# Designing a nanobody against CutA

The target is the divalent-cation tolerance protein CutA.

Target sequence: MQVVLTTCPINEAEKLRESLLKEKLAACALIIPMKESKFLWEGKIDCAEESLLVFKTQKKLAGKLFQRIKDIHPYDIPFIAEVDVKKVNESYERWLNKVLAK

Starting nanobody, numbered sequentially along the chain: QVQLVESGGGLVQAGGSLRLSCAASGFDFSVWRMEWYRQAPGKEREGVASISSSGHGTRYADSVKGRFTISRDNAKNTVYLQMNSLKPEDTAVYYCNVRNRMFGRIPFEYWGQGTQVTVSA

Structure prediction before any mutation:
Amino acid sequence: MQVVLTTCPINEAEKLRESLLKEKLAACALIIPMKESKFLWEGKIDCAEESLLVFKTQKKLAGKLFQRIKDIHPYDIPFIAEVDVKKVNESYERWLNKVLAK
Amino acid sequence: QVQLVESGGGLVQAGGSLRLSCAASGFDFSVWRMEWYRQAPGKEREGVASISSSGHGTRYADSVKGRFTISRDNAKNTVYLQMNSLKPEDTAVYYCNVRNRMFGRIPFEYWGQGTQVTVSA
């Protein structure tokens, strides 16, 4: 299985999650509220109120999920990253494969 | 230099259709979201539709859903707005727009000159 990460505005997180679950591109999606993200911006440290989204999906779906997040994301330059899962317990992976089966 | 040039506006009767075009140059059109906005006389500019770089992510204002369709041709660096079932309240100057949004900031934004759409009763 794979994990796909993205960050977005707090008030956009639920809409993004629901869209991708309804399209069956992920079996599970977490929203992790953050205190704030800090970044370098125009020569200064700036901050924004963001949430981290964690999508769990099949390896074969990860590319489609990545591209779909990019298509519907509220940012034009979003952080989106795919993370390889070295090991997951077998019963969880069986559940994930079952719910994403056609 | 970034340029956005709208065309296809005009006078049309209620219930009619128009297709707007926006020709883009001076940036890598194929990697950017494109948007249509409109501004009626005496009103604030409002978002109408947006389309992702791939063409598969679209959004519409509630007032135009089901009547307007945004599309793009990345080979021609052009974004389109098909407007059907036009109403007098759709009368406005229509602008195309490109901007980047990153961390909730907008460091880069360009507007076209606009094209007038007038819908008569």
């Amino acid at each position: 299985m794979q994990v796909v990460l993205t960050t977005c505005p707090i008030n956009e997180a639920e809409k993004l999650r629901e869209s991708l679950l309804k399209e069956k591109l992920a079996a599970c999606a977490l929203i992790i509220p953050m205190k704030e993200s800090k970044f370098l911006w125009e020569g200064k440290i700036d901050c924004a109120e963001e949430s981290l989204l964690v999508f769990k999906t099949q390896k074969k779906l990860a590319g489609k999920l990545f591209q779909r997040i990019k298509d519907i994301h509220p940012y034009d330059i979003p952080f989106i990253a795919e993370v390889d899962v070295k090991k997951v317990n077998e019963s969880y992976e069986r559940w994930l494969n079952k719910v994403l089966a056609k | 230099q970034v340029q956005l040039v709208e065309s296809g506006g005009g006078l049309v009767q209620a219930g009619g259709s128009l297709r707007l075009s926006c020709a883009a140059s001076g940036f890598d059109f194929s990697v950017w979201r494109m948007e249509w906005y409109r501004q009626a006389p005496g009103k604030e500019r409002e978002g109408v539709a947006s389309i992702s770089s791939s063409g598969h992510g679209t959004r519409y204002a509630d007032s135009v859903k089901g009547r307007f369709t945004i599309s793009r041709d990345n080979a021609k660096n052009t974004v389109y707005l098909q407007m059907n079932s036009l109403k007098p309240e759709d009368t406005a100057v229509y602008y195309c727009n490109v901007r980047n949004r990153m961390f909730g900031r907008i460091p880069f934004e360009y507007w076209g000159q606009g094209t007038q759409v007038t819908v008569s009763a």

All structures and effects described here are a model's predictions, not measurements, and real binding may differ.

## Lysine in place of Arg101

The binder's Arg101, in CDR3, has no known contacts, since the starting design cannot be placed reliably on CutA. What does lysine here do to binding?

Predicted binding is impaired. The mutant's position is just as uncertain, so contacts offer no explanation. The starting design remains the baseline.

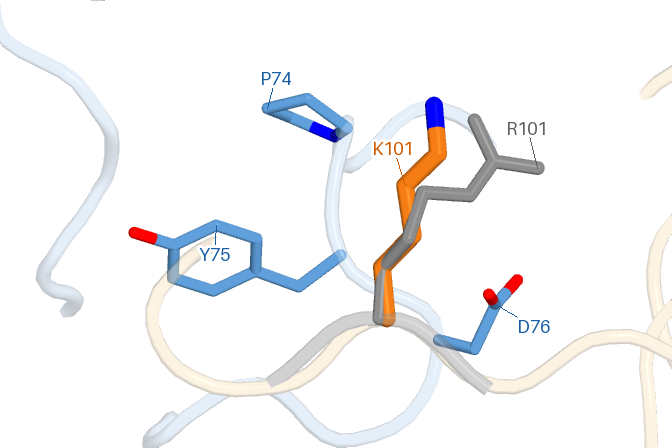
Lysine in place of Arg101 near the target's Pro74, Tyr75 and Asp76, with the old side chain gray, the new one orange and target residues blue. These views use one predicted model apiece and draw its polar contacts as dashes; the text follows the consensus of the predictions, so the two can differ.

## Isoleucine in place of Arg101

Does a mutant with hydrophobic isoleucine at the same site outperform the baseline?

No, it is predicted to underperform, again with no trustworthy placement. Arginine stays, perhaps offering something that neither charge nor bulk alone supplies.

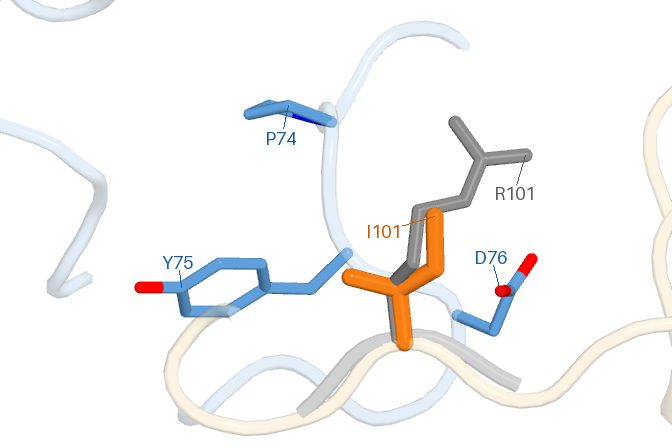
Isoleucine in place of Arg101, with the target's Pro74, Tyr75 and Asp76.

## Tyrosine in place of Pro107

The partners of Pro107, also in CDR3, are equally unclear. Would tyrosine make the binder better?

Probably not; computed binding looks about the same. The aromatic ring does not settle the pose, and proline stays.

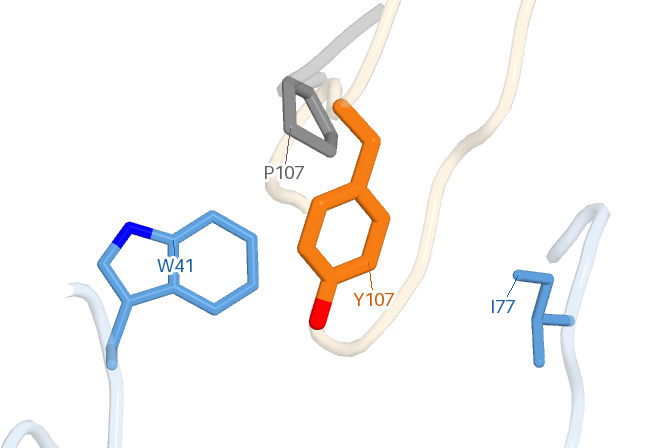
Tyrosine in place of Pro107, with the target's Trp41 and Ile77.

## Glycine in place of Asn100

Asn100 is another CDR3 residue without reliable contacts. How does binding respond to glycine?

It is predicted to improve greatly, and this mutant becomes the baseline. A credible pose appears, though Gly100 only grazes the target's Asp76 and Ile77. Losing the side chain may make room, or let CDR3 bend to fit this target loop.

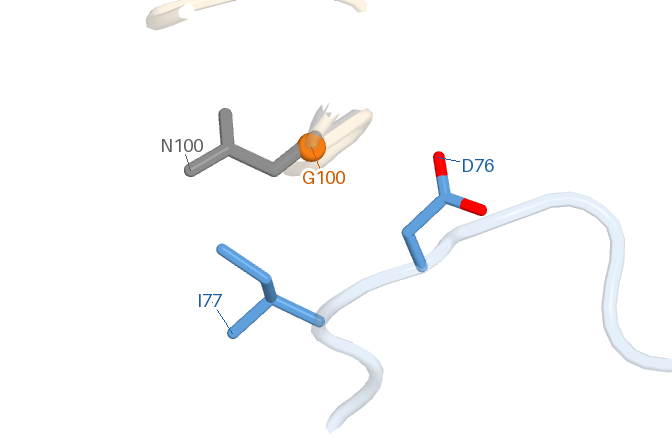
Glycine in place of Asn100, with the target's Asp76 and Ile77.

## Isoleucine in place of Ser52, valine in place of Ser54

Both CDR2 serines hydrogen-bond to Asp71 in a target helix, and Ser52 also packs against it. Does this double mutant beat the baseline?

No, it falls far behind in the prediction, and the pose becomes unreliable. Neither new side chain can hydrogen-bond to a carboxylate, a likely cause, though their effects cannot be separated. The serines stay.

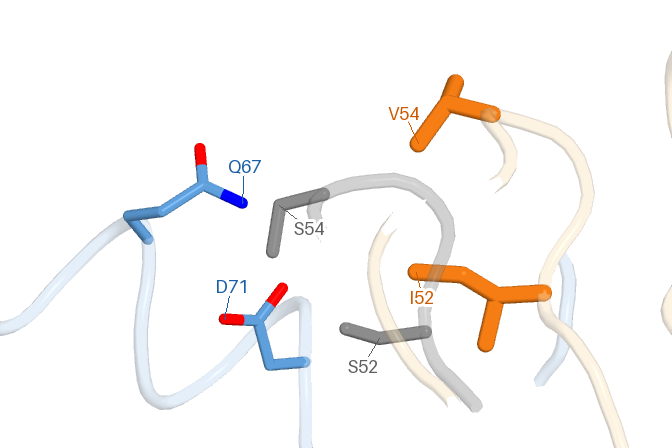
Isoleucine and valine in place of Ser52 and Ser54, with the target's Gln67 and Asp71.

## Lysine in place of Arg99, tyrosine in place of Phe103

In CDR3, Arg99 brushes the target's Asp76, while Phe103 rests on its strand residues Phe39 and Trp41. Would these substitutions help?

Probably, yes: predicted binding improves, and both join the baseline. Lys99 still only brushes Asp76, whereas Tyr103 keeps the aromatic contacts and adds the target's Ala48 and Glu50. That wider reach may matter, but neither substitution is tested alone.

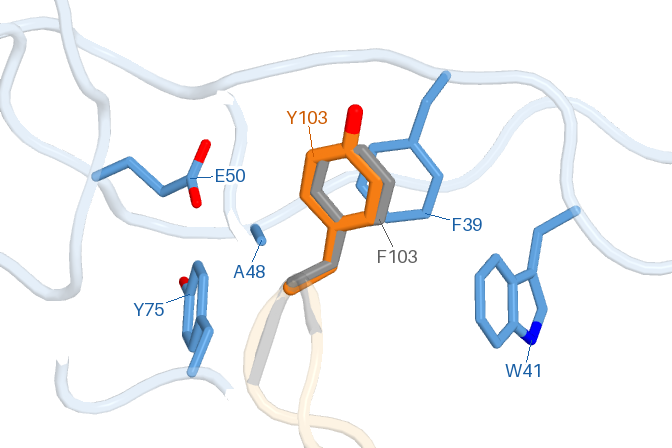
Tyrosine in place of Phe103, with the target's Phe39, Trp41, Ala48 and Glu50.

## Alanine in place of Pro107

Pro107 now lies against the target's Trp41. What is the effect of alanine?

Modelled binding improves, and alanine is carried forward. It still packs on Trp41, while the binder's Tyr103 loses that contact. The contacts do not explain the gain; removing proline's ring may relax the loop.

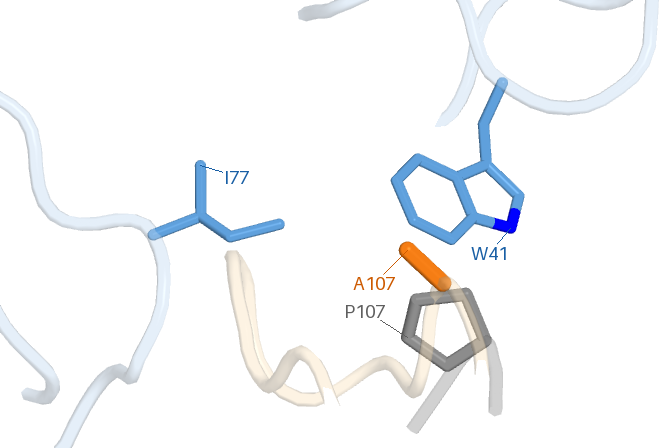
Alanine in place of Pro107, with the target's Trp41 and Ile77.

## Asparagine in place of Ser52

Ser52 packs and hydrogen-bonds with the target's Asp71. Can an asparagine mutant outdo the baseline?

No, it is predicted to do far worse. Asn52 bonds to the backbone of Asp71 instead, and the binder loses the hydrogen bonds from Ser54 to Asp71 and from the His56 backbone to the target's Arg68. Even a polar replacement seems too large, so serine stays.

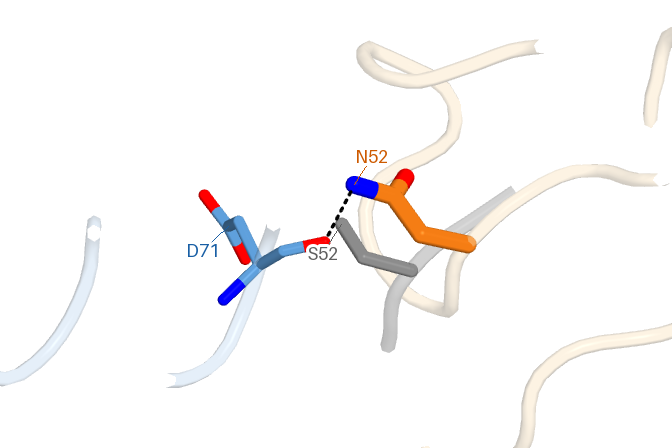
Asparagine in place of Ser52, with the target's Asp71.

## Methionine in place of Tyr103

Tyr103 sits against the target's Phe39 and Glu50. Would methionine make a better binder?

Probably not; it looks worse in the model and is dropped. Met103 keeps Phe39 but misses Glu50, suggesting that a flexible chain covers this surface less well than tyrosine's ring.

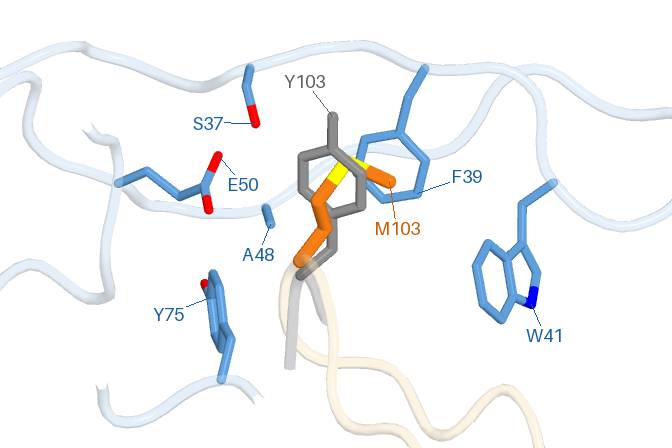
Methionine in place of Tyr103, with target residues including Phe39 and Glu50.

## Aspartate in place of Tyr103

What happens with aspartate between that same Phe39 and Glu50?

Predicted binding is severely impaired, so tyrosine stays. Asp103 touches Phe39 but brings negative charge close to Glu50. Repulsion and the missing ring probably outweigh new contacts from the binder's Arg101 and Gly104 to the target's Tyr75.

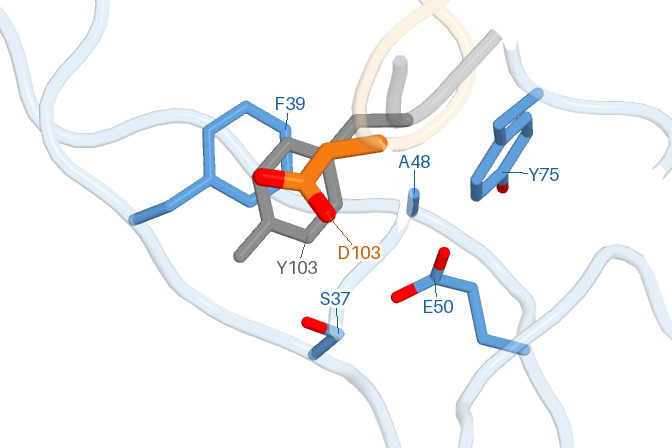
Aspartate in place of Tyr103, with target residues including Phe39, Glu50 and Tyr75.

## Isoleucine in place of Arg105

Arg105 in CDR3 packs on the target's Trp41, forms a salt bridge with Asp46 and hydrogen-bonds to the Cys47 backbone. Does an isoleucine mutant outperform the baseline?

No, it is expected to underperform. Ile105 packs on Phe39 and Trp41, which apparently cannot repay the lost polar bonds. Arginine is kept.

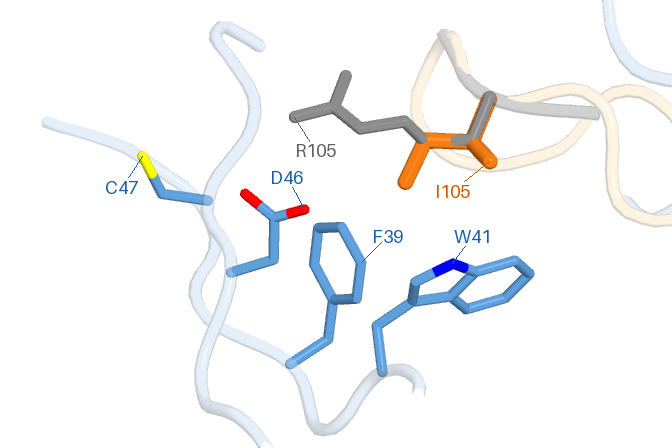
Isoleucine in place of Arg105, with the target's Phe39, Trp41, Asp46 and Cys47.

## Leucine in place of Arg101, tryptophan in place of Ile106

Arg101 packs and forms a salt bridge with the target's Asp76, while its backbone hydrogen-bonds to Asp76 and Ile77. Nearby Ile106 just reaches the target's Trp41. Would this pair improve the binder?

Probably not; the prediction is far worse, and neither is kept. Leu101 retains the backbone bonds and packs on the target's Tyr75, but loses the salt bridge. Trp106 only skims Trp41 and Asp76. Either could be responsible, though the lysine and isoleucine mutants also point to a preference for arginine at 101.

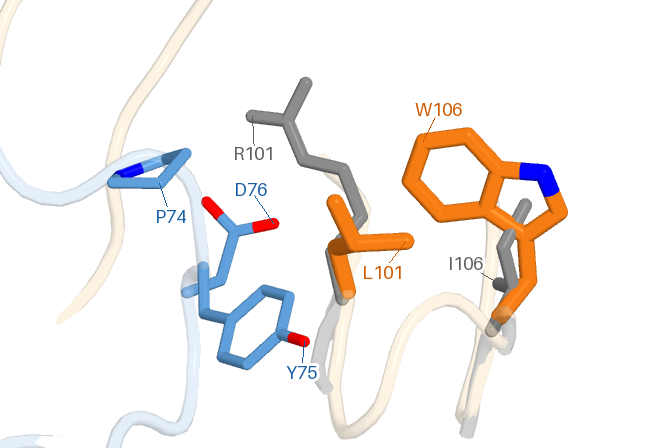
Leucine and tryptophan in place of Arg101 and Ile106, with the target's Pro74, Tyr75 and Asp76.

## Histidine in place of Ser52, aspartate in place of Gly104

Ser52 holds the target's Asp71, and Gly104 in CDR3 lightly touches its Tyr75. How do these substitutions affect binding?

Computed binding drops sharply, and the baseline stands. His52 packs on the target's Lys70 and Asp71 and bonds to the Lys70 backbone, while Asp104 still only grazes Tyr75. As with asparagine, the binder's Ser54 and His56 lose their hydrogen bonds. This suggests crowding in CDR2, though Asp104 may contribute.

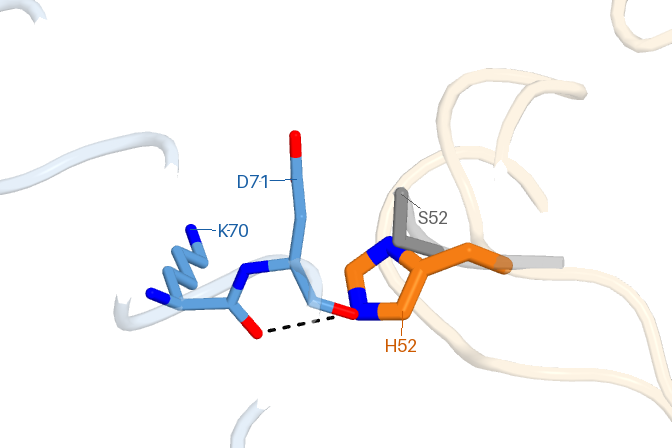
Histidine in place of Ser52, with the target's Lys70 and Asp71.

## Phenylalanine in place of Gly100

Gly100 makes only glancing contact with the target's Asp76 and Ile77. Does a phenylalanine mutant surpass the baseline?

No, it is predicted to be much weaker, so glycine stays. The ring adds no real packing, although the binder's Arg33 and Arg59 gain hydrogen bonds to the target backbone. Like the original asparagine, it may hinder a loop shape that glycine allows.

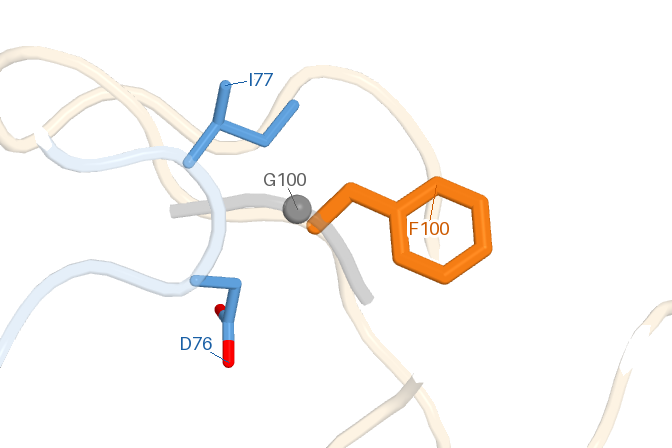
Phenylalanine in place of Gly100, with the target's Asp76 and Ile77.

## Proline in place of Tyr103

Would proline serve better where Tyr103 meets the target's Phe39 and Glu50?

Probably not; it looks far worse in the model and is set aside. Pro103 packs on the target's Phe39 and Tyr75, leaving Glu50. Some contacts form elsewhere, but the binder loses the Arg33 salt bridge to Asp76 and backbone bonds from His56 to Arg68 and from Arg101 to Ile77. Proline's rigidity may shift the whole fit.

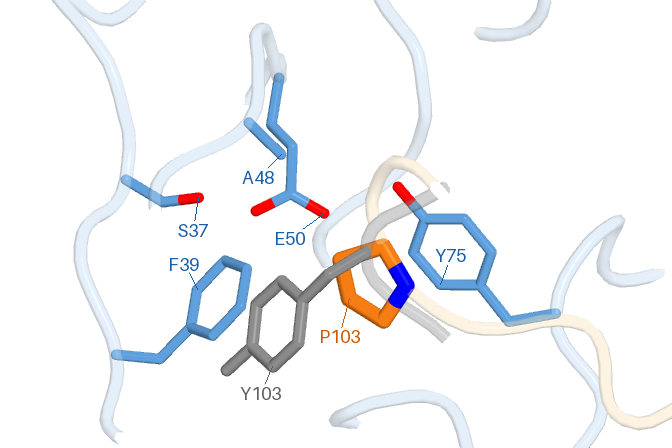
Proline in place of Tyr103, with target residues including Phe39, Glu50 and Tyr75.

## Glutamate in place of Tyr103

What does glutamate, longer than aspartate, do against the target's Phe39 and Glu50?

Predicted binding is again badly impaired, and tyrosine remains. Glu103 touches Phe39 but sets its charge near Glu50, so repulsion is a likely contributor for both acids.

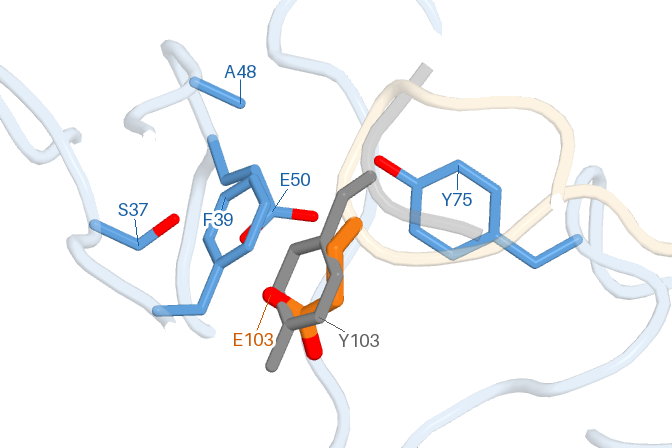
Glutamate in place of Tyr103, with target residues including Phe39 and Glu50.

## Valine in place of Ile106

Ile106 has only marginal contact with the target's Trp41. Does a valine mutant outperform the baseline?

No, they are predicted to perform alike, and isoleucine stays. Val106 is just as peripheral, which probably explains the tolerance, although the binder's His56 loses its bond to the target's Arg68.

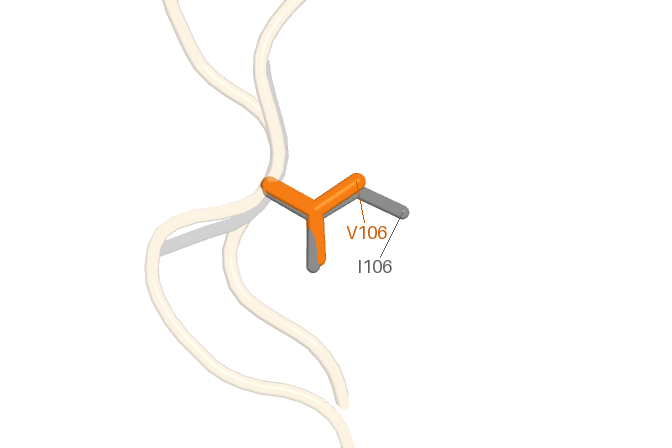
Valine in place of Ile106, with no target residue close enough to be drawn.

## What CutA wants from a binder

The best design carries Lys99, Gly100, Tyr103 and Ala107. It is predicted to bind far better than the start, with moderate confidence in its interface.

Final sequence: QVQLVESGGGLVQAGGSLRLSCAASGFDFSVWRMEWYRQAPGKEREGVASISSSGHGTRYADSVKGRFTISRDNAKNTVYLQMNSLKPEDTAVYYCNVKGRMYGRIAFEYWGQGTQVTVSA

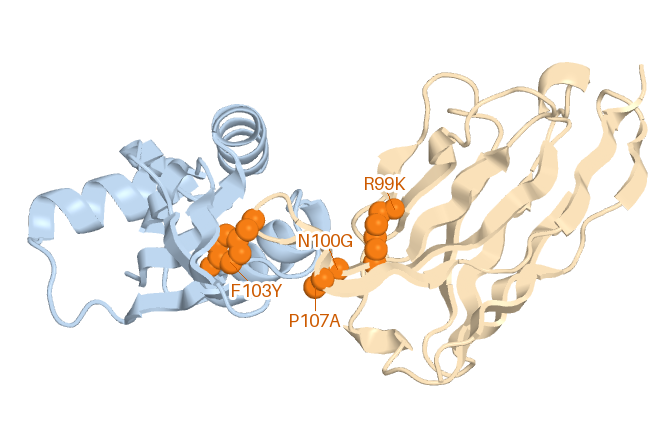
The final complex, with the target pale blue, the binder pale orange and changed side chains as orange spheres.

At the target's helix, the predictions favor small hydroxyl side chains: binder serines 52 and 54 hydrogen-bond to Asp71, while the His56 backbone holds Arg68.

At the target's loop, they favor Arg101 paired with Asp76, and glycine beside it at 100. The binder's Arg33 also pairs with Asp76, and its Trp32 and Met102 pack on Ile77, though these three go untested.

On the target's strands, they favor tyrosine at 103 against Phe39 and Glu50, arginine at 105 reaching Trp41, Asp46 and Cys47, and alanine over proline at 107 against Trp41.

The predictions argue against larger residues at 52, a side chain at 100, acids or proline at 103, and trading the salt bridges at 101 and 105 for hydrophobic contact.